# Substitutions in a minibinder against a DUF4440 protein

The target is a bacterial DUF4440 domain-containing protein, and the sequence here may cover only one domain of it. Its site is mostly helical, with leucines and a tyrosine among polar and charged side chains.

Target sequence: MHSDTVKQQLIQLEQLLVQPATRLSAELLNRYLADDFYEIGASGRCFGKADVLERQPTEAPPVITQQDFECRVLADGLAQLTYRATIQRADDNSPSYSVRSSLYRFDGEKWQMVFHQGTACNPF

Starting binder, 68 residues: GSSSSADEELYDFIKPLIRDVMRDARSGKISRAEARRLLEVLVRHYEENAEEGFPEDLRREIEEFLAE

In silico complex, binder last:
Amino acid sequence: MHSDTVKQQLIQLEQLLVQPATRLSAELLNRYLADDFYEIGASGRCFGKADVLERQPTEAPPVITQQDFECRVLADGLAQLTYRATIQRADDNSPSYSVRSSLYRFDGEKWQMVFHQGTACNPF
Amino acid sequence: GSSSSADEELYDFIKPLIRDVMRDARSGKISRAEARRLLEVLVRHYEENAEEGFPEDLRREIEEFLAE
């Protein structure tokens, strides 16, 4: 599997998955999150796919900007995407900064996110 | 320039996703109602991130699918 082709596909999928309309679509989340999806928040709290699907709409969703993507193919059908994110919340004057890691698994037809972790970092 | 290149990358990403959704609906893996809702979000994503309008070839394919 060619790293550059996989990299572009996963960057675009990661960008799709952070869009407000996507985050509220059970159909799209079910399709592109693996059933065993698992996420670790910066506080160490863990979230599963059910937690993501139970998310309620917010009146002012945060604006998430993603940059400095890197992609590593770890095995056939398994890739890691890393990047830096800026999160600006409507009720906060200061953005938060983090480095992110997502693992993606190819199921024979499509890529699905199986893991995501964000780690707070200094501004960049 | 770079906006045309970015639209091309977005097109290359969204095209197989849209076509896979329609194929899965035609084969019965997902319902047509589910497919419609997936397509709506995928189309919106393209429109919100592209400089040009939604691609005519994909628009026509979606319209044919919805008319079936």

Binder helix 1 sets F13 against target Q12, L13 and L16, and L17 against target Y32. Helix 2 covers target L16, Q19, A21, E27, L28 and R31. Binder D24, K29 and R37 form salt bridges with target R31, E109 and E27, respectively.

All structures, and the direction of every change in binding, come from computation and have not been checked by experiment. Each design is made from and compared with the reference, the best design so far, which is initially the starting binder. Substitutions always refer to the binder.

## 1. D20Y

D20Y is predicted to be very damaging. The aspartate in helix 1 only grazes target R31 and E109, yet with tyrosine the binder has no reliable placement. A rigid aromatic ring may fit poorly beside these charged residues.

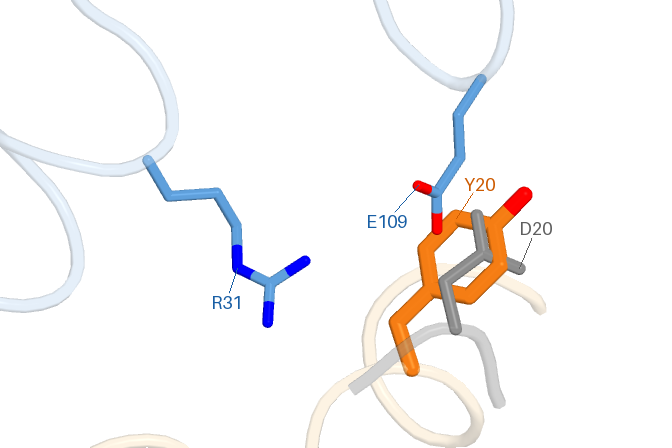
D20Y near target R31 and E109, with the old side chain in gray, the new one in orange and target residues in blue. Dashes in these pictures mark polar contacts in a single prediction; a bond that most other predictions lack is treated as absent in the text.

## 2. V41I

With V41I, predicted binding is weaker. Valine in helix 2 rests on target L28, and the larger isoleucine also reaches target A21. Binder E9 and L10 gain packing too, but binder V21 leaves target R31 and binder K29 loses its salt bridge to target E109. These distant losses may outweigh the gains.

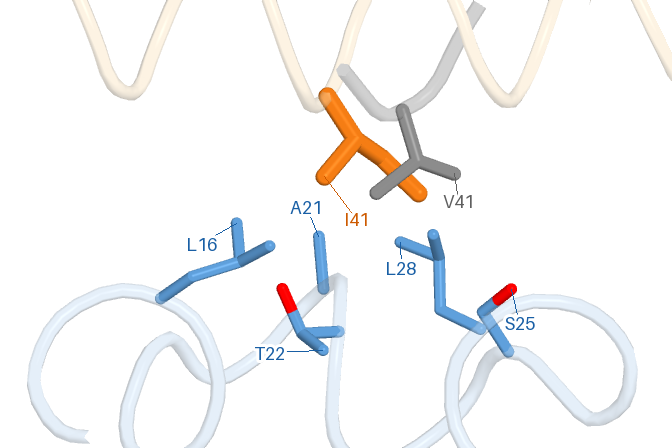
V41I with target L16, A21, T22, S25 and L28.

## 3. F13L

F13L comes out far behind in the prediction. The phenylalanine in helix 1 spans target Q12, L13 and L16, whereas the variant cannot be placed with confidence. Leucine is also hydrophobic, so the ring's size and flat face probably matter.

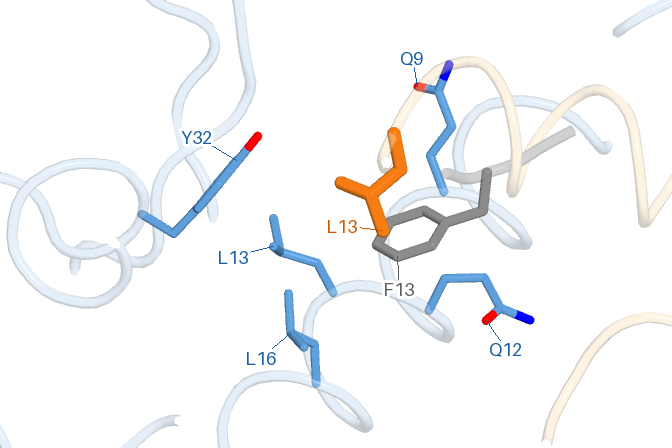
F13L among target Q9, Q12, L13, L16 and Y32.

## 4. E34D+N49Y

E34D+N49Y is computed to be highly unfavorable. In helix 2 of the reference, E34 lies against target E27 and N49 skims target Q19. Shortening the first and enlarging the second leaves no dependable model of the complex, and their effects cannot be separated.

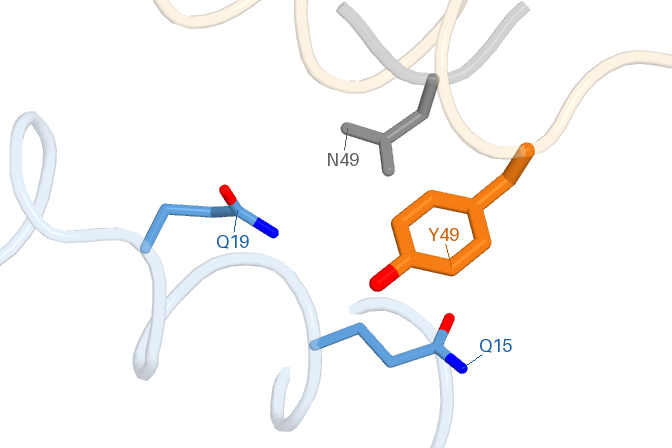
N49Y beside target Q15 and Q19.

## 5. V21L+E34K

Predicted binding is much weaker with V21L+E34K. Binder V21 in helix 1 normally meets target R31, and binder E34 meets target E27, but the variant's position is uncertain. Lysine might be expected to suit an acidic neighbor. Either it does not, or the bulkier leucine overwhelms any benefit.

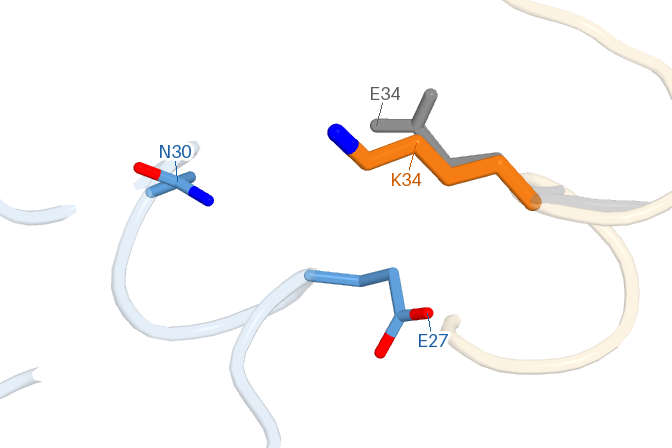
E34K laid onto the reference pose, with target E27 and N30.

## 6. L38H

L38H is predicted to be severely damaging. This helix 2 leucine nestles against target E27, L28 and R31, and no convincing complex emerges with histidine. A polar ring is probably a poor match for a leucine and the hydrocarbon stems of its charged neighbors.

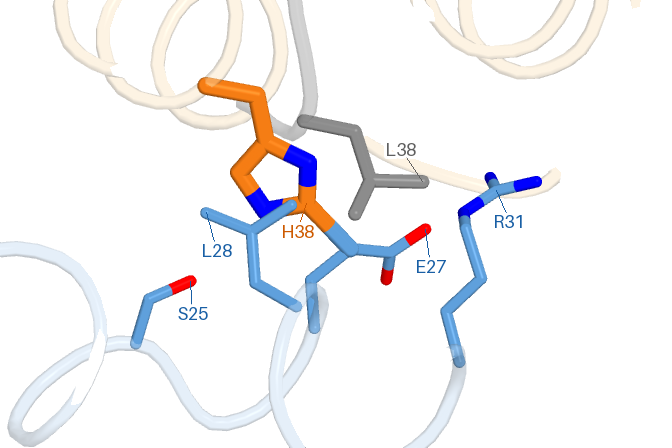
L38H with target S25, E27, L28 and R31.

## 7. L10H

L10H falls far behind the reference in the prediction. The helix 1 leucine makes only glancing contact with target Q12, yet the histidine variant lacks a well-defined binding mode. The contacts do not explain so large a loss.

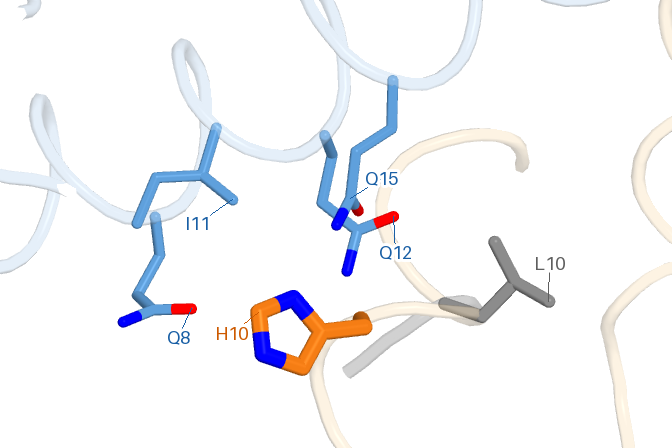
L10H laid onto the reference pose, with target Q8, I11, Q12 and Q15.

## 8. L17Q

L17Q is predicted to be advantageous, and this design becomes the reference. Like the leucine, glutamine in helix 1 lies against target Y32, but it adds a hydrogen bond to that residue. Binder V41 also gains contact with target A21, and binder L42 with target L16. The benefit plausibly comes from serving both the ring and the polar group of the tyrosine.

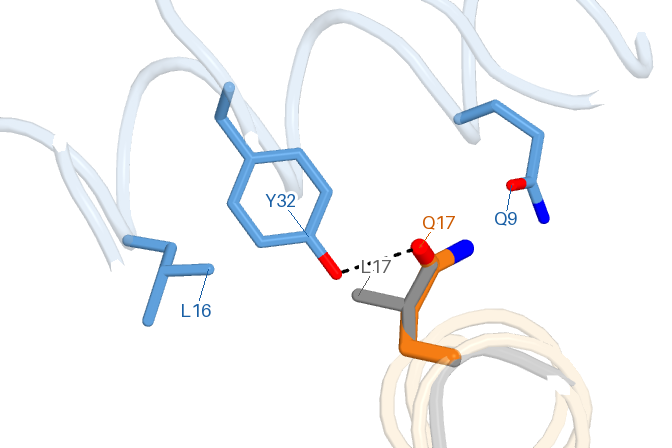
L17Q with target Q9, L16 and Y32.

## 9. E34R

E34R is computed to be strongly unfavorable. Both glutamate and arginine lean on target E27 from helix 2, and reversing the charge yields no salt bridge. The contacts leave the loss unexplained, but a nearby acid evidently does not guarantee that a basic residue helps.

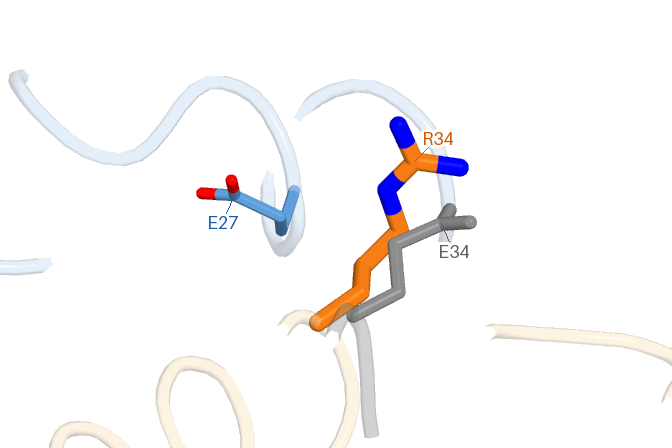
E34R next to target E27.

## 10. K29H

With K29H, predicted binding is far weaker. The lysine reaches from the binder's loop to form a salt bridge with target E109, while histidine keeps no consistent contact. Being shorter and mostly uncharged, it probably cannot sustain the pairing.

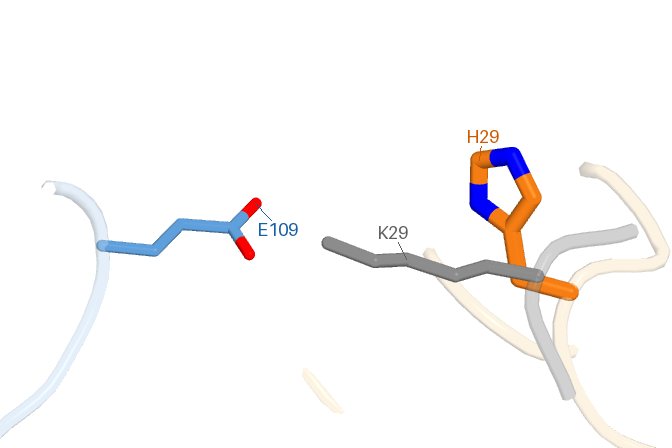
K29H and target E109.

## 11. H45V

H45V comes out behind in the prediction. Valine in helix 2 keeps the histidine's contacts with target L16 and Q19 and adds A21, but the binder shifts. Binder F13 trades target L13 for Q15 and Q19, and binder Q17 stops packing against target Y32. The smaller, branched residue may fit locally at the expense of helix 1.

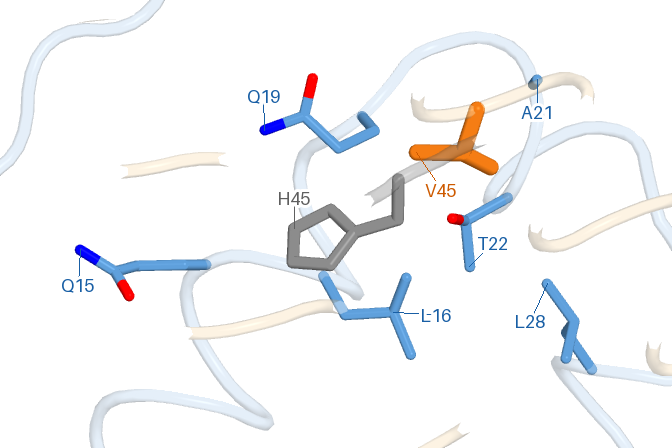
H45V with target Q15, L16, Q19, A21, T22 and L28.

## 12. I30V

I30V is predicted to be tolerated, with about no change, and is not carried forward. Either residue at this loop position merely brushes target R31, so the lost methyl group appears to contribute little.

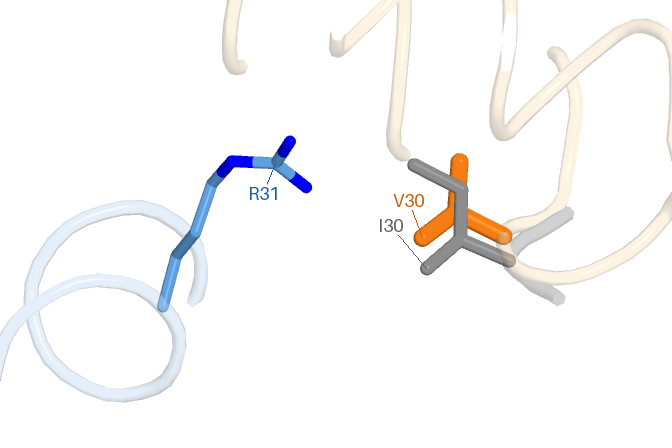
I30V near target R31.

## 13. H45M

The prediction for H45M is very unfavorable. Histidine sits against target L16 and Q19, while methionine leaves the binder's placement unresolved. Taken with the valine result, this suggests that a polar ring suits this partly polar spot better than an aliphatic chain does.

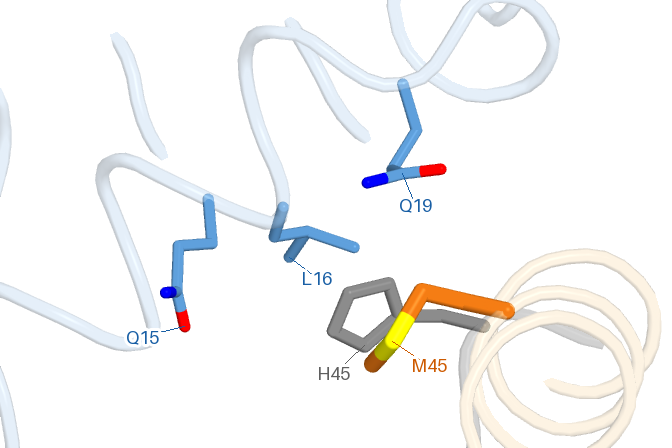
H45M beside target Q15, L16 and Q19.

## 14. F13D+D20E

F13D+D20E is predicted to be heavily damaging. In the reference, binder F13 covers target Q12, L13 and L16, and binder D20 hardly reaches target R31 and E109. The variant has no trustworthy pose. A charge facing the target leucines is a likely cause, although D20E is not tested alone.

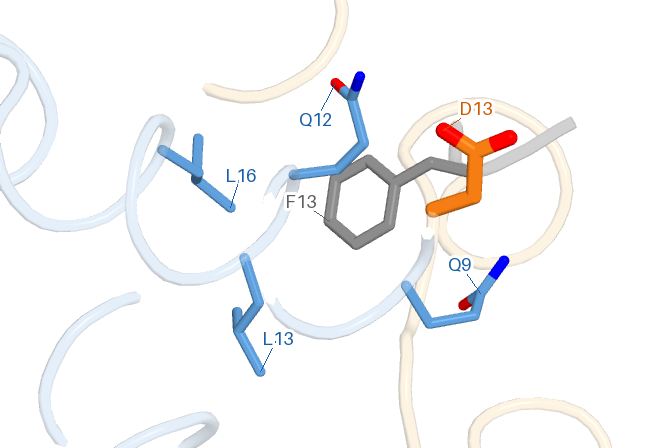
F13D laid onto the reference pose, with target Q9, Q12, L13 and L16.

## 15. F13L

F13L, now in a binder carrying L17Q, again gives much weaker predicted binding. Without the ring over target Q12, L13 and L16, the complex is poorly defined. The hydrogen bond available from binder Q17 apparently cannot compensate.

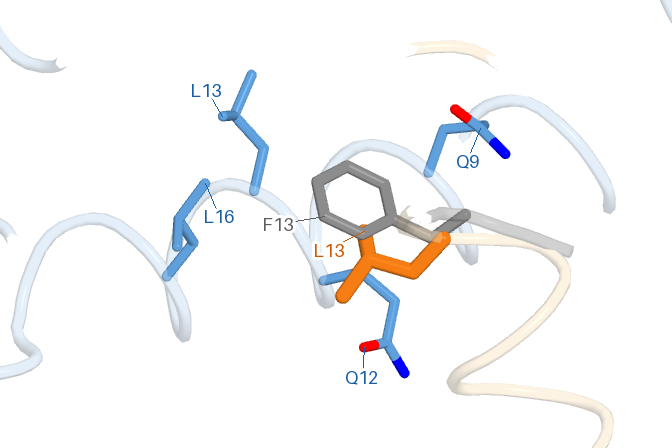
F13L overlaid on the reference pose, with target Q9, Q12, L13 and L16.

## 16. D20L

D20L comes out ahead in the prediction and joins L17Q in the reference. Where aspartate only grazes target R31 and E109, leucine packs against target E109 and K110. Binder L10 also settles onto target Q12.

Leucine may relieve repulsion from target E109 while fitting against the long stems of both loop residues. Tyrosine also removes the charge but fares badly in design 1, before L17Q, so shape probably counts as well.

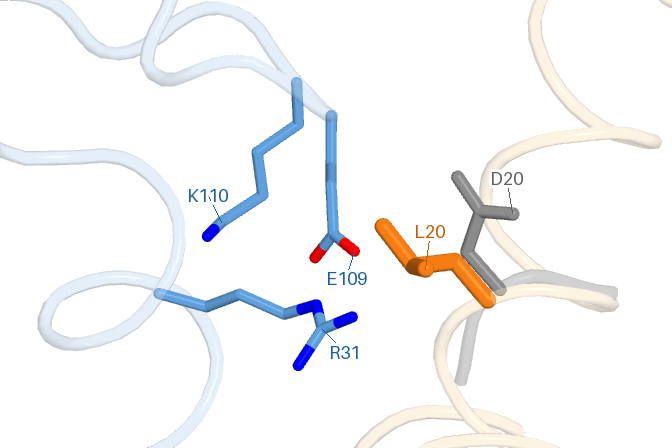
D20L with target R31, E109 and K110.

## 17. E9P+L38M

E9P+L38M is computed to be favorable, and both substitutions are kept. In helix 1, E9 rests on target Q8, whereas proline only skims target Q8 and Q12. In helix 2, methionine retains the leucine's contacts with target E27 and L28 but gives up R31.

These thinner contacts do not account for the gain. Proline may suit the early part of a helix, and flexible methionine may adapt well to target L28, but neither substitution can be credited alone.

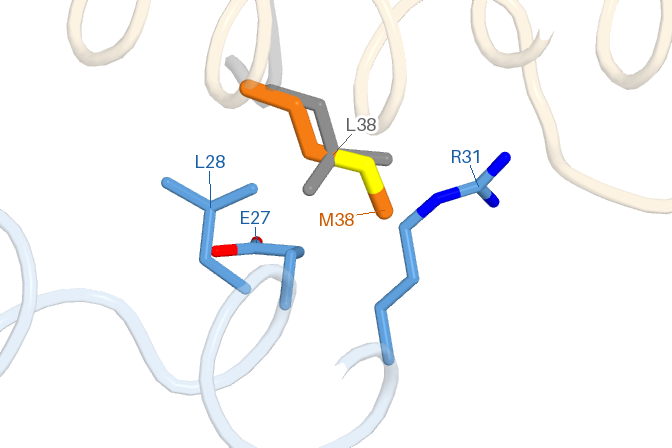
L38M with target E27, L28 and R31.

## The resulting binder

The best design overall is design 17, which carries E9P+L17Q+D20L+L38M. Its predicted binding is far stronger than that of the starting binder, and its interface is modelled with confidence.

Final sequence: GSSSSADEPLYDFIKPQIRLVMRDARSGKISRAEARRMLEVLVRHYEENAEEGFPEDLRREIEEFLAE

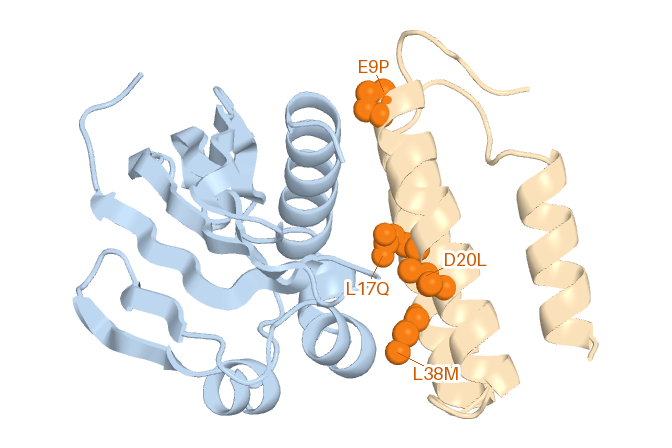
The whole final complex, with the target in pale blue, the binder in pale orange and the side chains changed by E9P+L17Q+D20L+L38M as orange spheres.

## What this target wants from a binder

On binder helix 1, the predictions favor phenylalanine at 13 over target L13 and L16, and glutamine at 17 to pack and hydrogen bond with target Y32. Leucine is preferred at 20, although its packing is not among the final model's main contacts. On helix 2, they favor a nonpolar chain such as methionine or leucine at 38 and valine at 41, both against target L28. Binder L42 joins them, and binder H45 covers target L16 and Q19.

Around this core, the final model pairs binder D24 with target R31 and binder R37 with target E27. Target E109 pairs with binder R23, in place of the earlier K29, which suggests keeping a long basic side chain within its reach.

The predictions argue against shrinking binder F13, placing tyrosine at 20, enlarging V41 to isoleucine, making H45 aliphatic, or putting histidine at 10, 29 or 38. They also favor keeping binder E34 despite its acidic neighbor, though only arginine is tested there alone.